Engineer: The target is isopentenyl-diphosphate delta-isomerase from Candidatus Beckwithbacteria. The site mixes greasy strand residues with loop and helix amides, so a binder has to cover hydrocarbon while satisfying polar groups beside it.

The target sequence is MQQDLISLNDQVILVNKKDQILGIANKLQAHLGSAQLHRAVSVQIFNSKQELLIQQRSKDKMLFPLLWANTVCTDVRPYENYLQAANRRLKEEFGLQADLTPQFKFYYTAPSGSRAAEKEIDQVFSGRTDHRPQPNPKEIQAWQYLSLKQLKTAPLNYAPWFKLILKKMLSSAIFKA

The starting 70-residue minibinder is MLKIEVEVDGKKYVLVGKVLNGKYLILKVPNPKGTYEEVVIPYDKNLSKEEIEKEVKELLKKFLEGYEKQ

Computed backbone of the complex, before any changes:
Amino acid sequence: MQQDLISLNDQVILVNKKDQILGIANKLQAHLGSAQLHRAVSVQIFNSKQELLIQQRSKDKMLFPLLWANTVCTDVRPYENYLQAANRRLKEEFGLQADLTPQFKFYYTAPSGSRAAEKEIDQVFSGRTDHRPQPNPKEIQAWQYLSLKQLKTAPLNYAPWFKLILKKMLSSAIFKA
Amino acid sequence: MLKIEVEVDGKKYVLVGKVLNGKYLILKVPNPKGTYEEVVIPYDKNLSKEEIEKEVKELLKKFLEGYEKQ
């Protein structure tokens, strides 16, 4: 078994519903069948107009291609905590940095096609920046800013986790301006 | 319970690790805010003590860099 940190980039942290570490698994394997519960993050970046940076997932994504989602999300790698994974992916997909605040954590599961699924403890972060996004074209098909109010009625197909996160944001006093 | 001693940037650390199921090393690593966090890596029983210490040193270095907001 390789212990090079680069070789761990394809692994996820397996956890129970109390977020206690059970082990490590290959990322693709963890999403097969009914999936294995693992750590993930979801990041919401707002501009000074309180509009959320959303992305349309690239057509080349293995899971949920072309659906609209929050700013970024990713699985947590074995050597990372939640915040480190959030910062890493924000930089990788949008070239952005922001002070990220943990907001809430939730259990999430959804099928992805007939042979794959997501099963996650998802730590949700928010942050703010007016810096211009530098989207990675291999990851992101399109991007835009929309207020939470606009997101309620936009004619966009949302990823399943983003539907849940959006519902929670719309019901939370912290996000209601 | 394993005690693993490493030096990063001139500072000596004594880390406590636990082998889970003979397959994973769970380490309590200090962060710059004065608390401890658990990280996990594969455990390879075939590595020497010195090889394990080298891997833990690299892990700790990467973990601490993640807190610097570079």
């Amino acid at each position: 078994m390789q212990q090079d940190l680069i070789s761990l980039n394809d692994q996820v942290i397996l956890v129970n519903k109390k977020d206690q570490i059970l082990g490590i698994a290959n990322k693709l394997q963890a999403h097969l069948g009914s999936a294995q519960l693992h750590r993930a993050v979801s990041v919401q970046i707002f501009n000074s107009k309180q509009e959320l940076l959303i992305q349309q997932r690239s057509k080349d994504k293995m899971l949920f291609p072309l659906l609209w989602a929050n700013t970024v999300c990713t699985d947590v790698r074995p050597y990372e905590n939640y915040l480190q994974a959030a910062n890493r992916r924000l930089k990788e997909e949008f070239g952005l940095q922001a002070d990220l605040t943990p907001q809430f954590k939730f259990y999430y599961t959804a099928p992805s096609g007939s042979r794959a699924a997501e099963k996650e403890i998802d730590q949700v972060f928010s942050g703010r920046t007016d810096h211009r996004p530098q989207p990675n074209p291999k990851e992101i098909q399109a991007w835009q800013y929309l207020s939470l109010k606009q997101l309620k009625t936009a004619p966009l197909n949302y990823a399943p986790w983003f539907k849940l996160i959006l519902k929670k944001m719309l019901s939370s006093a912290i996000f209601k301006a | 319970m394993l005690k693993i001693e490493v030096e990063v940037d001139g500072k000596k650390y004594v880390l406590v690790g636990k082998v889970l199921n003979g397959k994973y090393l769970i380490l309590k690593v200090p962060n710059p805010k004065g608390t401890y966090e658990e990280v996990v890596i594969p455990y390879d029983k075939n590595l020497s003590k010195e090889e394990i210490e080298k891997e833990v040193k690299e892990l700790l270095k990467k973990f601490l860099e993640g807190y610097e907001k570079q």

How do they meet?

Analyst: All structures and binding outcomes here are computed from modeled complexes, not measured. The binder's V40, on strand 4, packs against target I13, I21, I24 and P78, and forms a backbone hydrogen bond with P78. Binder L20, Y24 and I26 cover the target strand around I21 to I24, while the binder's helix reaches target Y79, N81 and Q84.

Engineer: If the starting design acquires E37M, which direction does binding move?

Analyst: Sharply downward, by the prediction. Binder E37, on strand 4, hydrogen-bonds to target N81, and with methionine no reliable pose emerges. A thioether is a poor replacement for a carboxylate facing an amide, so the lost bond is a plausible cause. The starting design stays.

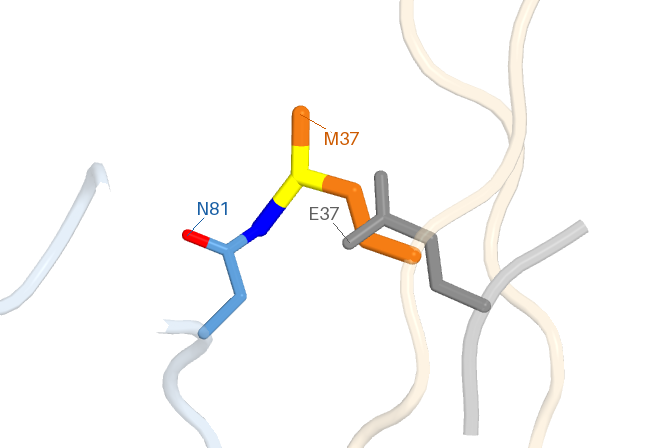
E37M is shown near target N81, with the old side chain gray, the new one orange and target residues blue. The close-ups each come from a single predicted structure, whose polar contacts are dashed; the description keeps to bonds found in a majority of the models.

Engineer: Suppose F63Y is introduced instead. What happens?

Analyst: The model expects little change. This helix residue packs against target Q84 and hydrogen-bonds to it through the backbone. Tyrosine keeps both interactions and also touches N81, but its hydroxyl finds no new hydrogen bond with the target. It is not kept.

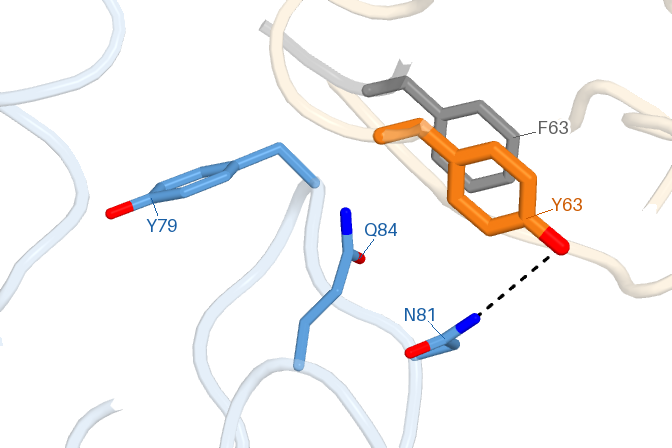
F63Y is shown with target Y79, N81 and Q84.

Engineer: True or false: G66H outperforms the best design so far.

Analyst: False, they are predicted to tie. The helix glycine only grazes target Q84, whereas histidine packs against Q84 and N87 and hydrogen-bonds to N87. However, binder V40 loses its packing on P78, and F63 its backbone bond to Q84. The gains and losses may cancel, and glycine stays.

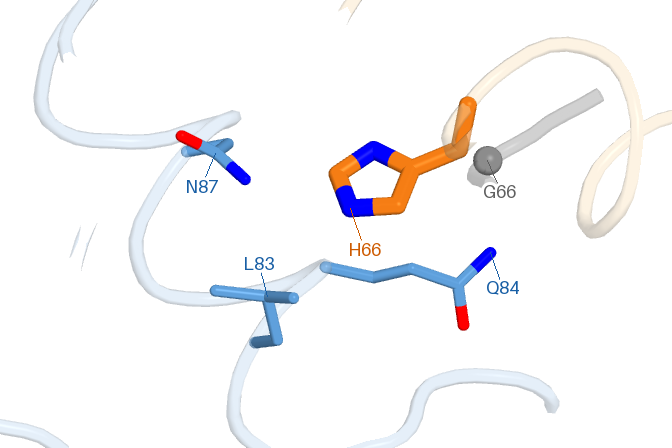
G66H is shown with target L83, Q84 and N87.

Engineer: With V39L, F63Y and K69N together, which way does binding go?

Analyst: Upward in the prediction, making this the best design so far. On strand 4, V39 only brushes target P78 and Y79, while the longer leucine packs against N81. Y63 keeps the Q84 contacts, and N69, near the helix end, just grazes target Q97. Since F63Y alone is neutral, the leucine's reach is a plausible contributor, but this variant does not isolate it. All three carry forward.

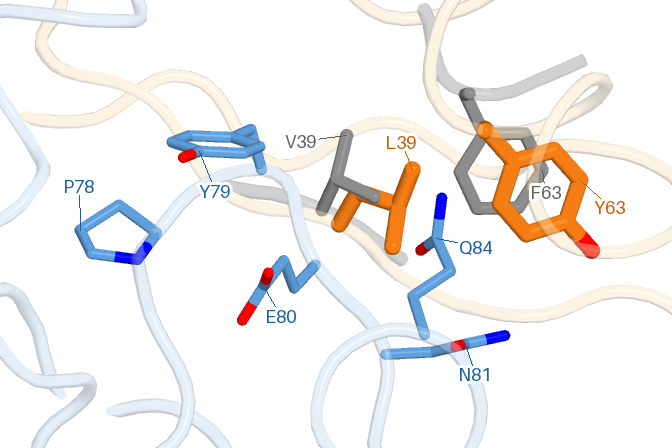
F63Y and V39L are shown with target P78, Y79, E80, N81 and Q84.

Engineer: Suppose we add E55N. What happens to binding?

Analyst: It is predicted to improve, so N55 is kept. In the best design so far, this helix glutamate only skims target M1, Q2 and Q3, and asparagine makes no lasting target contact. No new interaction explains the gain. Removing a negative charge near the target's D4 may help, though that is an inference.

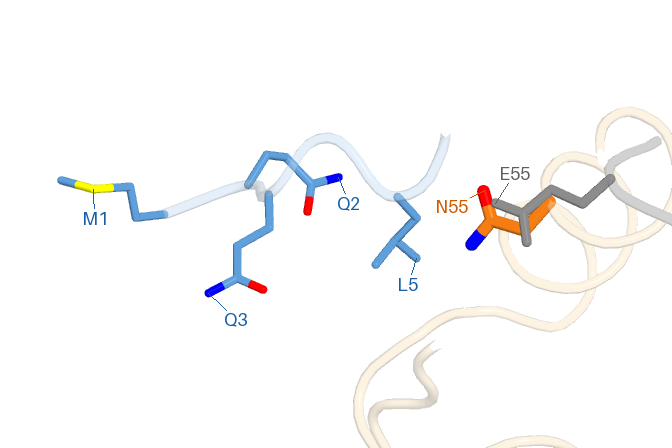
E55N is shown with target M1, Q2, Q3 and L5.

Engineer: True or false: going back with Y63F beats the best design so far.

Analyst: False, the predictions are about level. Both rings pack against target Q84, and the backbone hydrogen bond survives. The hydroxyl again appears dispensable, which suggests it contributes little to the gain from the triple substitution. Y63 remains.

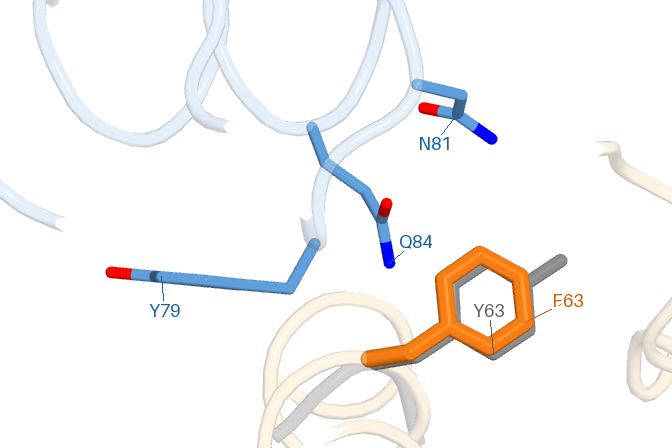
Y63F is shown with target Y79, N81 and Q84.

Engineer: Where does E38M take binding?

Analyst: Downward, according to the model. Binder E38, on strand 4, lightly touches target I21 and R39, and methionine keeps only the glancing I21 contact. Elsewhere, binder Y67 loses its hydrogen bond to N81 and its packing on Q84, while binder Q70 picks up Q84. The negative charge near R39 may help position the binder, although no salt bridge appears. E38 stays.

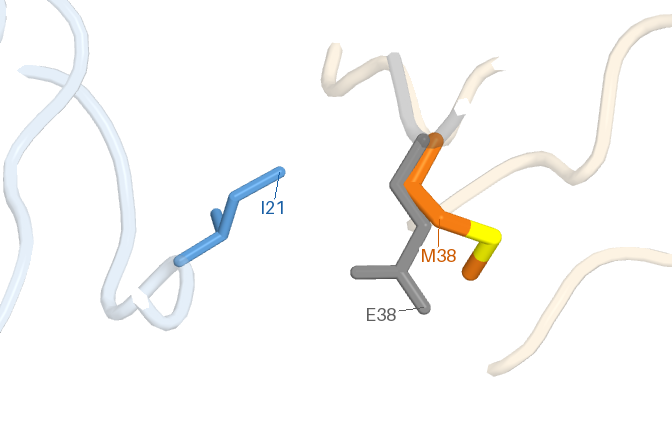
E38M is shown beside target I21.

Engineer: Suppose L39I is introduced. What follows?

Analyst: Predicted binding weakens, so leucine stays. In the best design so far, L39 packs against target Y79, and isoleucine does too, so the contacts do not explain the drop. Isoleucine branches next to the backbone, like the original valine, and that shape may fit this spot less well.

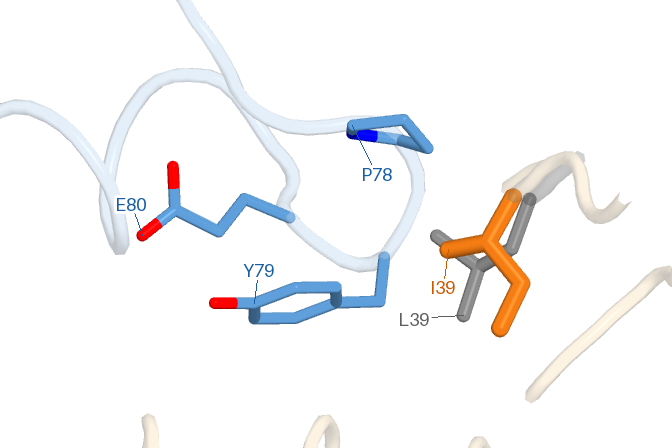
L39I is shown with target P78, Y79 and E80.

Engineer: True or false: I26L with E37D outperforms the best design so far.

Analyst: True in the prediction, and both carry forward. On strand 3, leucine packs against target I21 as isoleucine does. Aspartate keeps the glutamate's hydrogen bond and packing with target N81. A shorter carboxylate could hold that bond with less flexibility to lose, or leucine could fit more snugly. The contacts are unchanged, and neither substitution can take the credit alone.

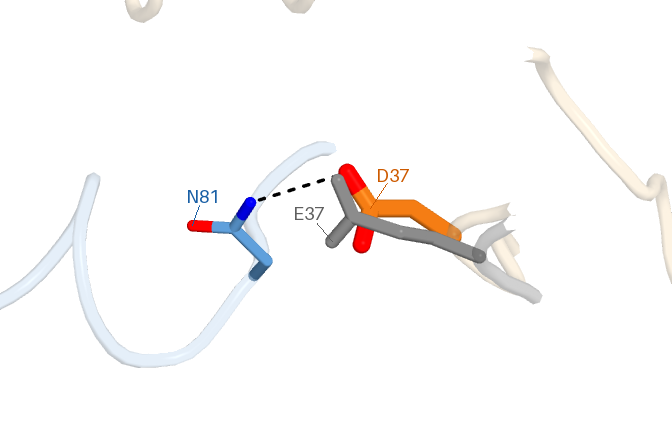
E37D is shown with target N81.

Engineer: If that design acquires Y24K and G66Y, which direction does binding move?

Analyst: Steeply downward in the model, with no dependable pose, so neither is kept. Binder Y24, on strand 3, lies against target G23 and I24 and hydrogen-bonds to the I24 backbone, while G66 only grazes Q84. Lysine puts a charge where a ring covers hydrophobic surface, and tyrosine at 66 might crowd the target helix, although histidine is tolerated there. Either or both could be responsible.

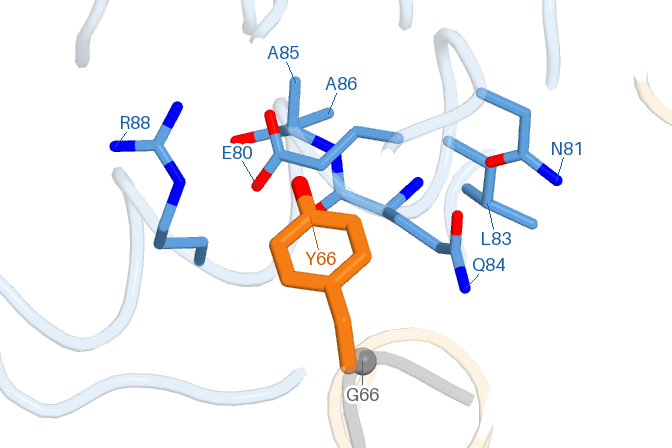
G66Y, laid onto the earlier design's pose, is shown with target E80, N81, L83, Q84, A85, A86 and R88.

Engineer: Suppose I41Q goes in. What happens?

Analyst: Binding is expected to improve, and this becomes the best design so far. The strand 4 isoleucine only brushes target L8, and glutamine has no persistent target contact, so the contacts leave the gain unexplained. A polar side chain may simply suit a position that buries so little against the target.

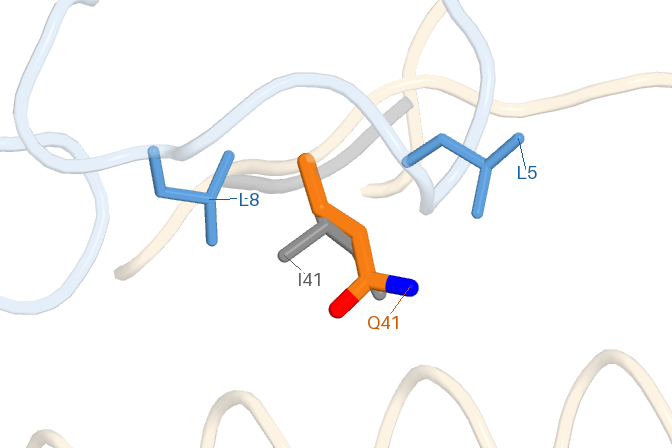
I41Q is shown with target L5 and L8.

Engineer: True or false: L2E, D37E and L59F together outperform the best design so far.

Analyst: False, they are predicted to do far worse, and none is kept. Position 2, on strand 1, has no stable target contact either way, and E37 retains the N81 interactions. On the helix, L59 packs against target Y79, while phenylalanine also reaches L8 and P78. Meanwhile, binder L39 loses Y79, and V40 loses its backbone bond to P78. The larger ring may wedge strand 4 away from the target loop, but the other substitutions could also contribute.

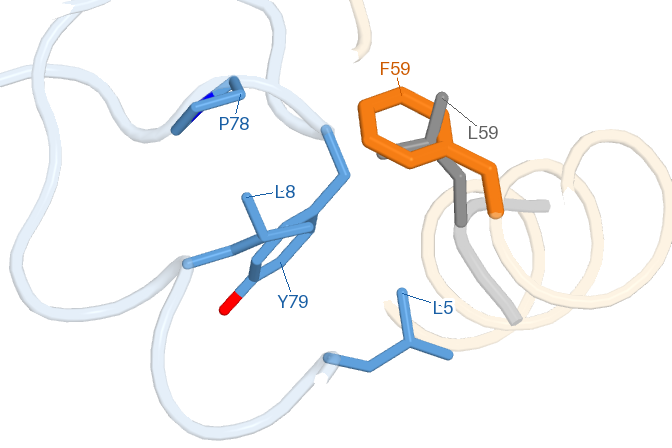
L59F is shown with target L5, L8, P78 and Y79.

Engineer: Which way does binding move with Y24T, Q41G and N69K?

Analyst: It stays about flat in the prediction. Threonine keeps contact with target G23 but gives up the I24 packing and hydrogen bond. G41 grazes I24, and K69 grazes Q97. Binder V40 loses its P78 packing, and L59 shifts from Y79 to L8. Effects may offset one another, but tyrosine at 24 does not look indispensable in this combination. None carries forward.

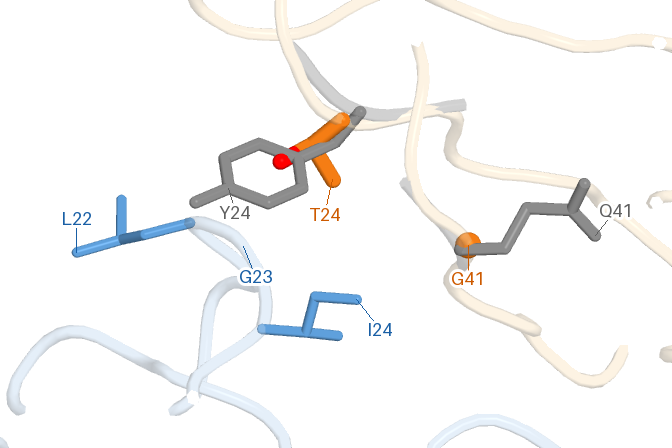
Y24T and Q41G are shown with target L22, G23 and I24.

Engineer: Suppose we introduce N55K. What does that do?

Analyst: Little change is predicted. Asparagine has no lasting target contact, while lysine forms a salt bridge with target D4. An exposed ion pair often barely repays the cost of shedding water and restraining a long side chain. The tie also fits the idea that losing the glutamate is what matters here. N55 stays.

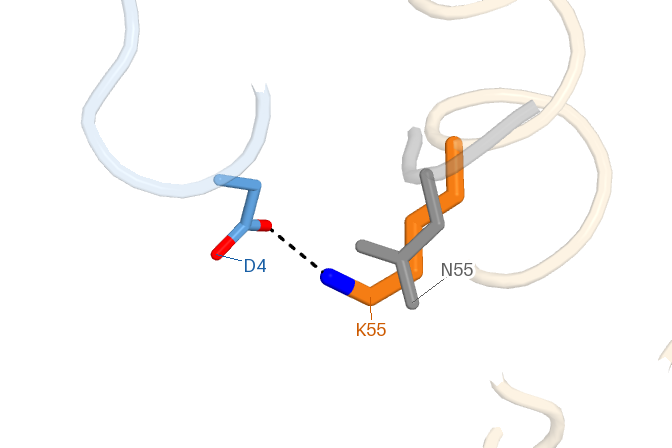
N55K is shown with target D4.

Engineer: True or false: Y63K outperforms the best design so far.

Analyst: False, its predicted binding is much weaker. Lysine keeps the backbone bond to target Q84 and adds hydrogen bonds to Q84 and the Y79 backbone. It also packs against Y79, and binder L59 gains L8. But the ring's packing on Q84 is gone. Since phenylalanine and tyrosine perform alike, a flat aromatic surface seems to suit this spot better than a flexible, charged chain. Y63 remains.

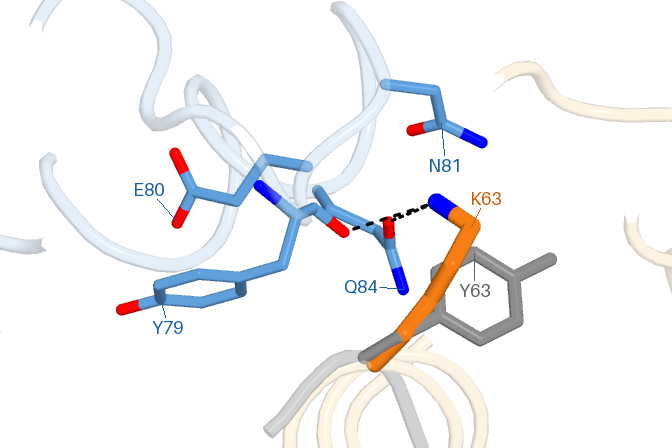
Y63K is shown with target Y79, E80, N81 and Q84.

Engineer: If the best design so far acquires Y24W, where does binding go?

Analyst: Essentially nowhere, the model suggests. Tryptophan packs against target G23 and I24 as tyrosine does, but lacks the hydrogen bond to the I24 backbone. Its broader ring may compensate, or that bond may be worth little, as the threonine variant also hints. Y24 stays.

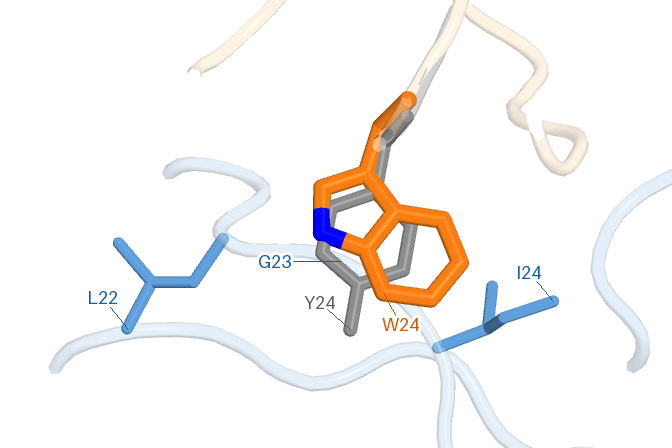
Y24W is shown with target L22, G23 and I24.

Engineer: Which design comes out best overall?

Analyst: The one carrying I26L, E37D, V39L, I41Q, E55N, F63Y and K69N. Its predicted binding is far better than that of the start, and its interface is modeled with confidence.

Its sequence is MLKIEVEVDGKKYVLVGKVLNGKYLLLKVPNPKGTYDELVQPYDKNLSKEEIEKNVKELLKKYLEGYENQ

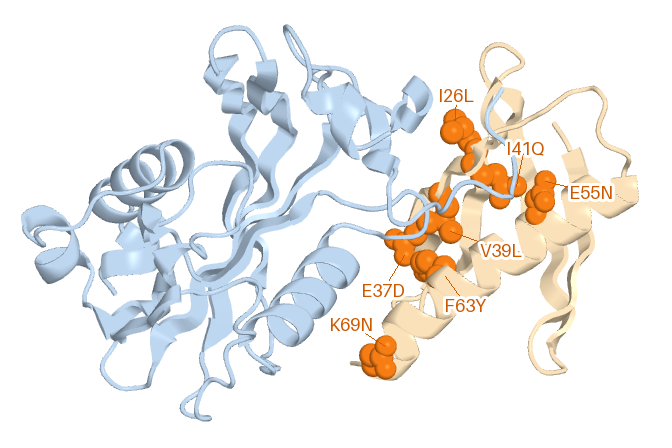
The final complex is shown with the target pale blue, the binder pale orange and side chains that differ from the start as orange spheres.

Engineer: So what does this target want from a binder?

Analyst: The predictions favor a hydrophobic center, with binder V40 against target I13, I21, I24 and P78 and its backbone bonded to P78. Binder L20, L26 and Y24 cover the neighboring target strand, with some latitude at 24. Leucines at binder 39 and 59 meet target Y79. Target N81 is served by a carboxylate at binder 37 and by binder Y67, while target Q84 favors phenylalanine or tyrosine at binder 63. At the edges, the predictions favor glutamate at 38, glutamine at 41, and asparagine or lysine at 55.

They disfavor methionine at 37 or 38, isoleucine at 39 and lysine at 63. Lysine at 24, tyrosine at 66 and phenylalanine at 59 deserve caution, though each appears only alongside other substitutions. Extra contacts offer no predicted benefit here when they come at the expense of those around target P78 and Q84.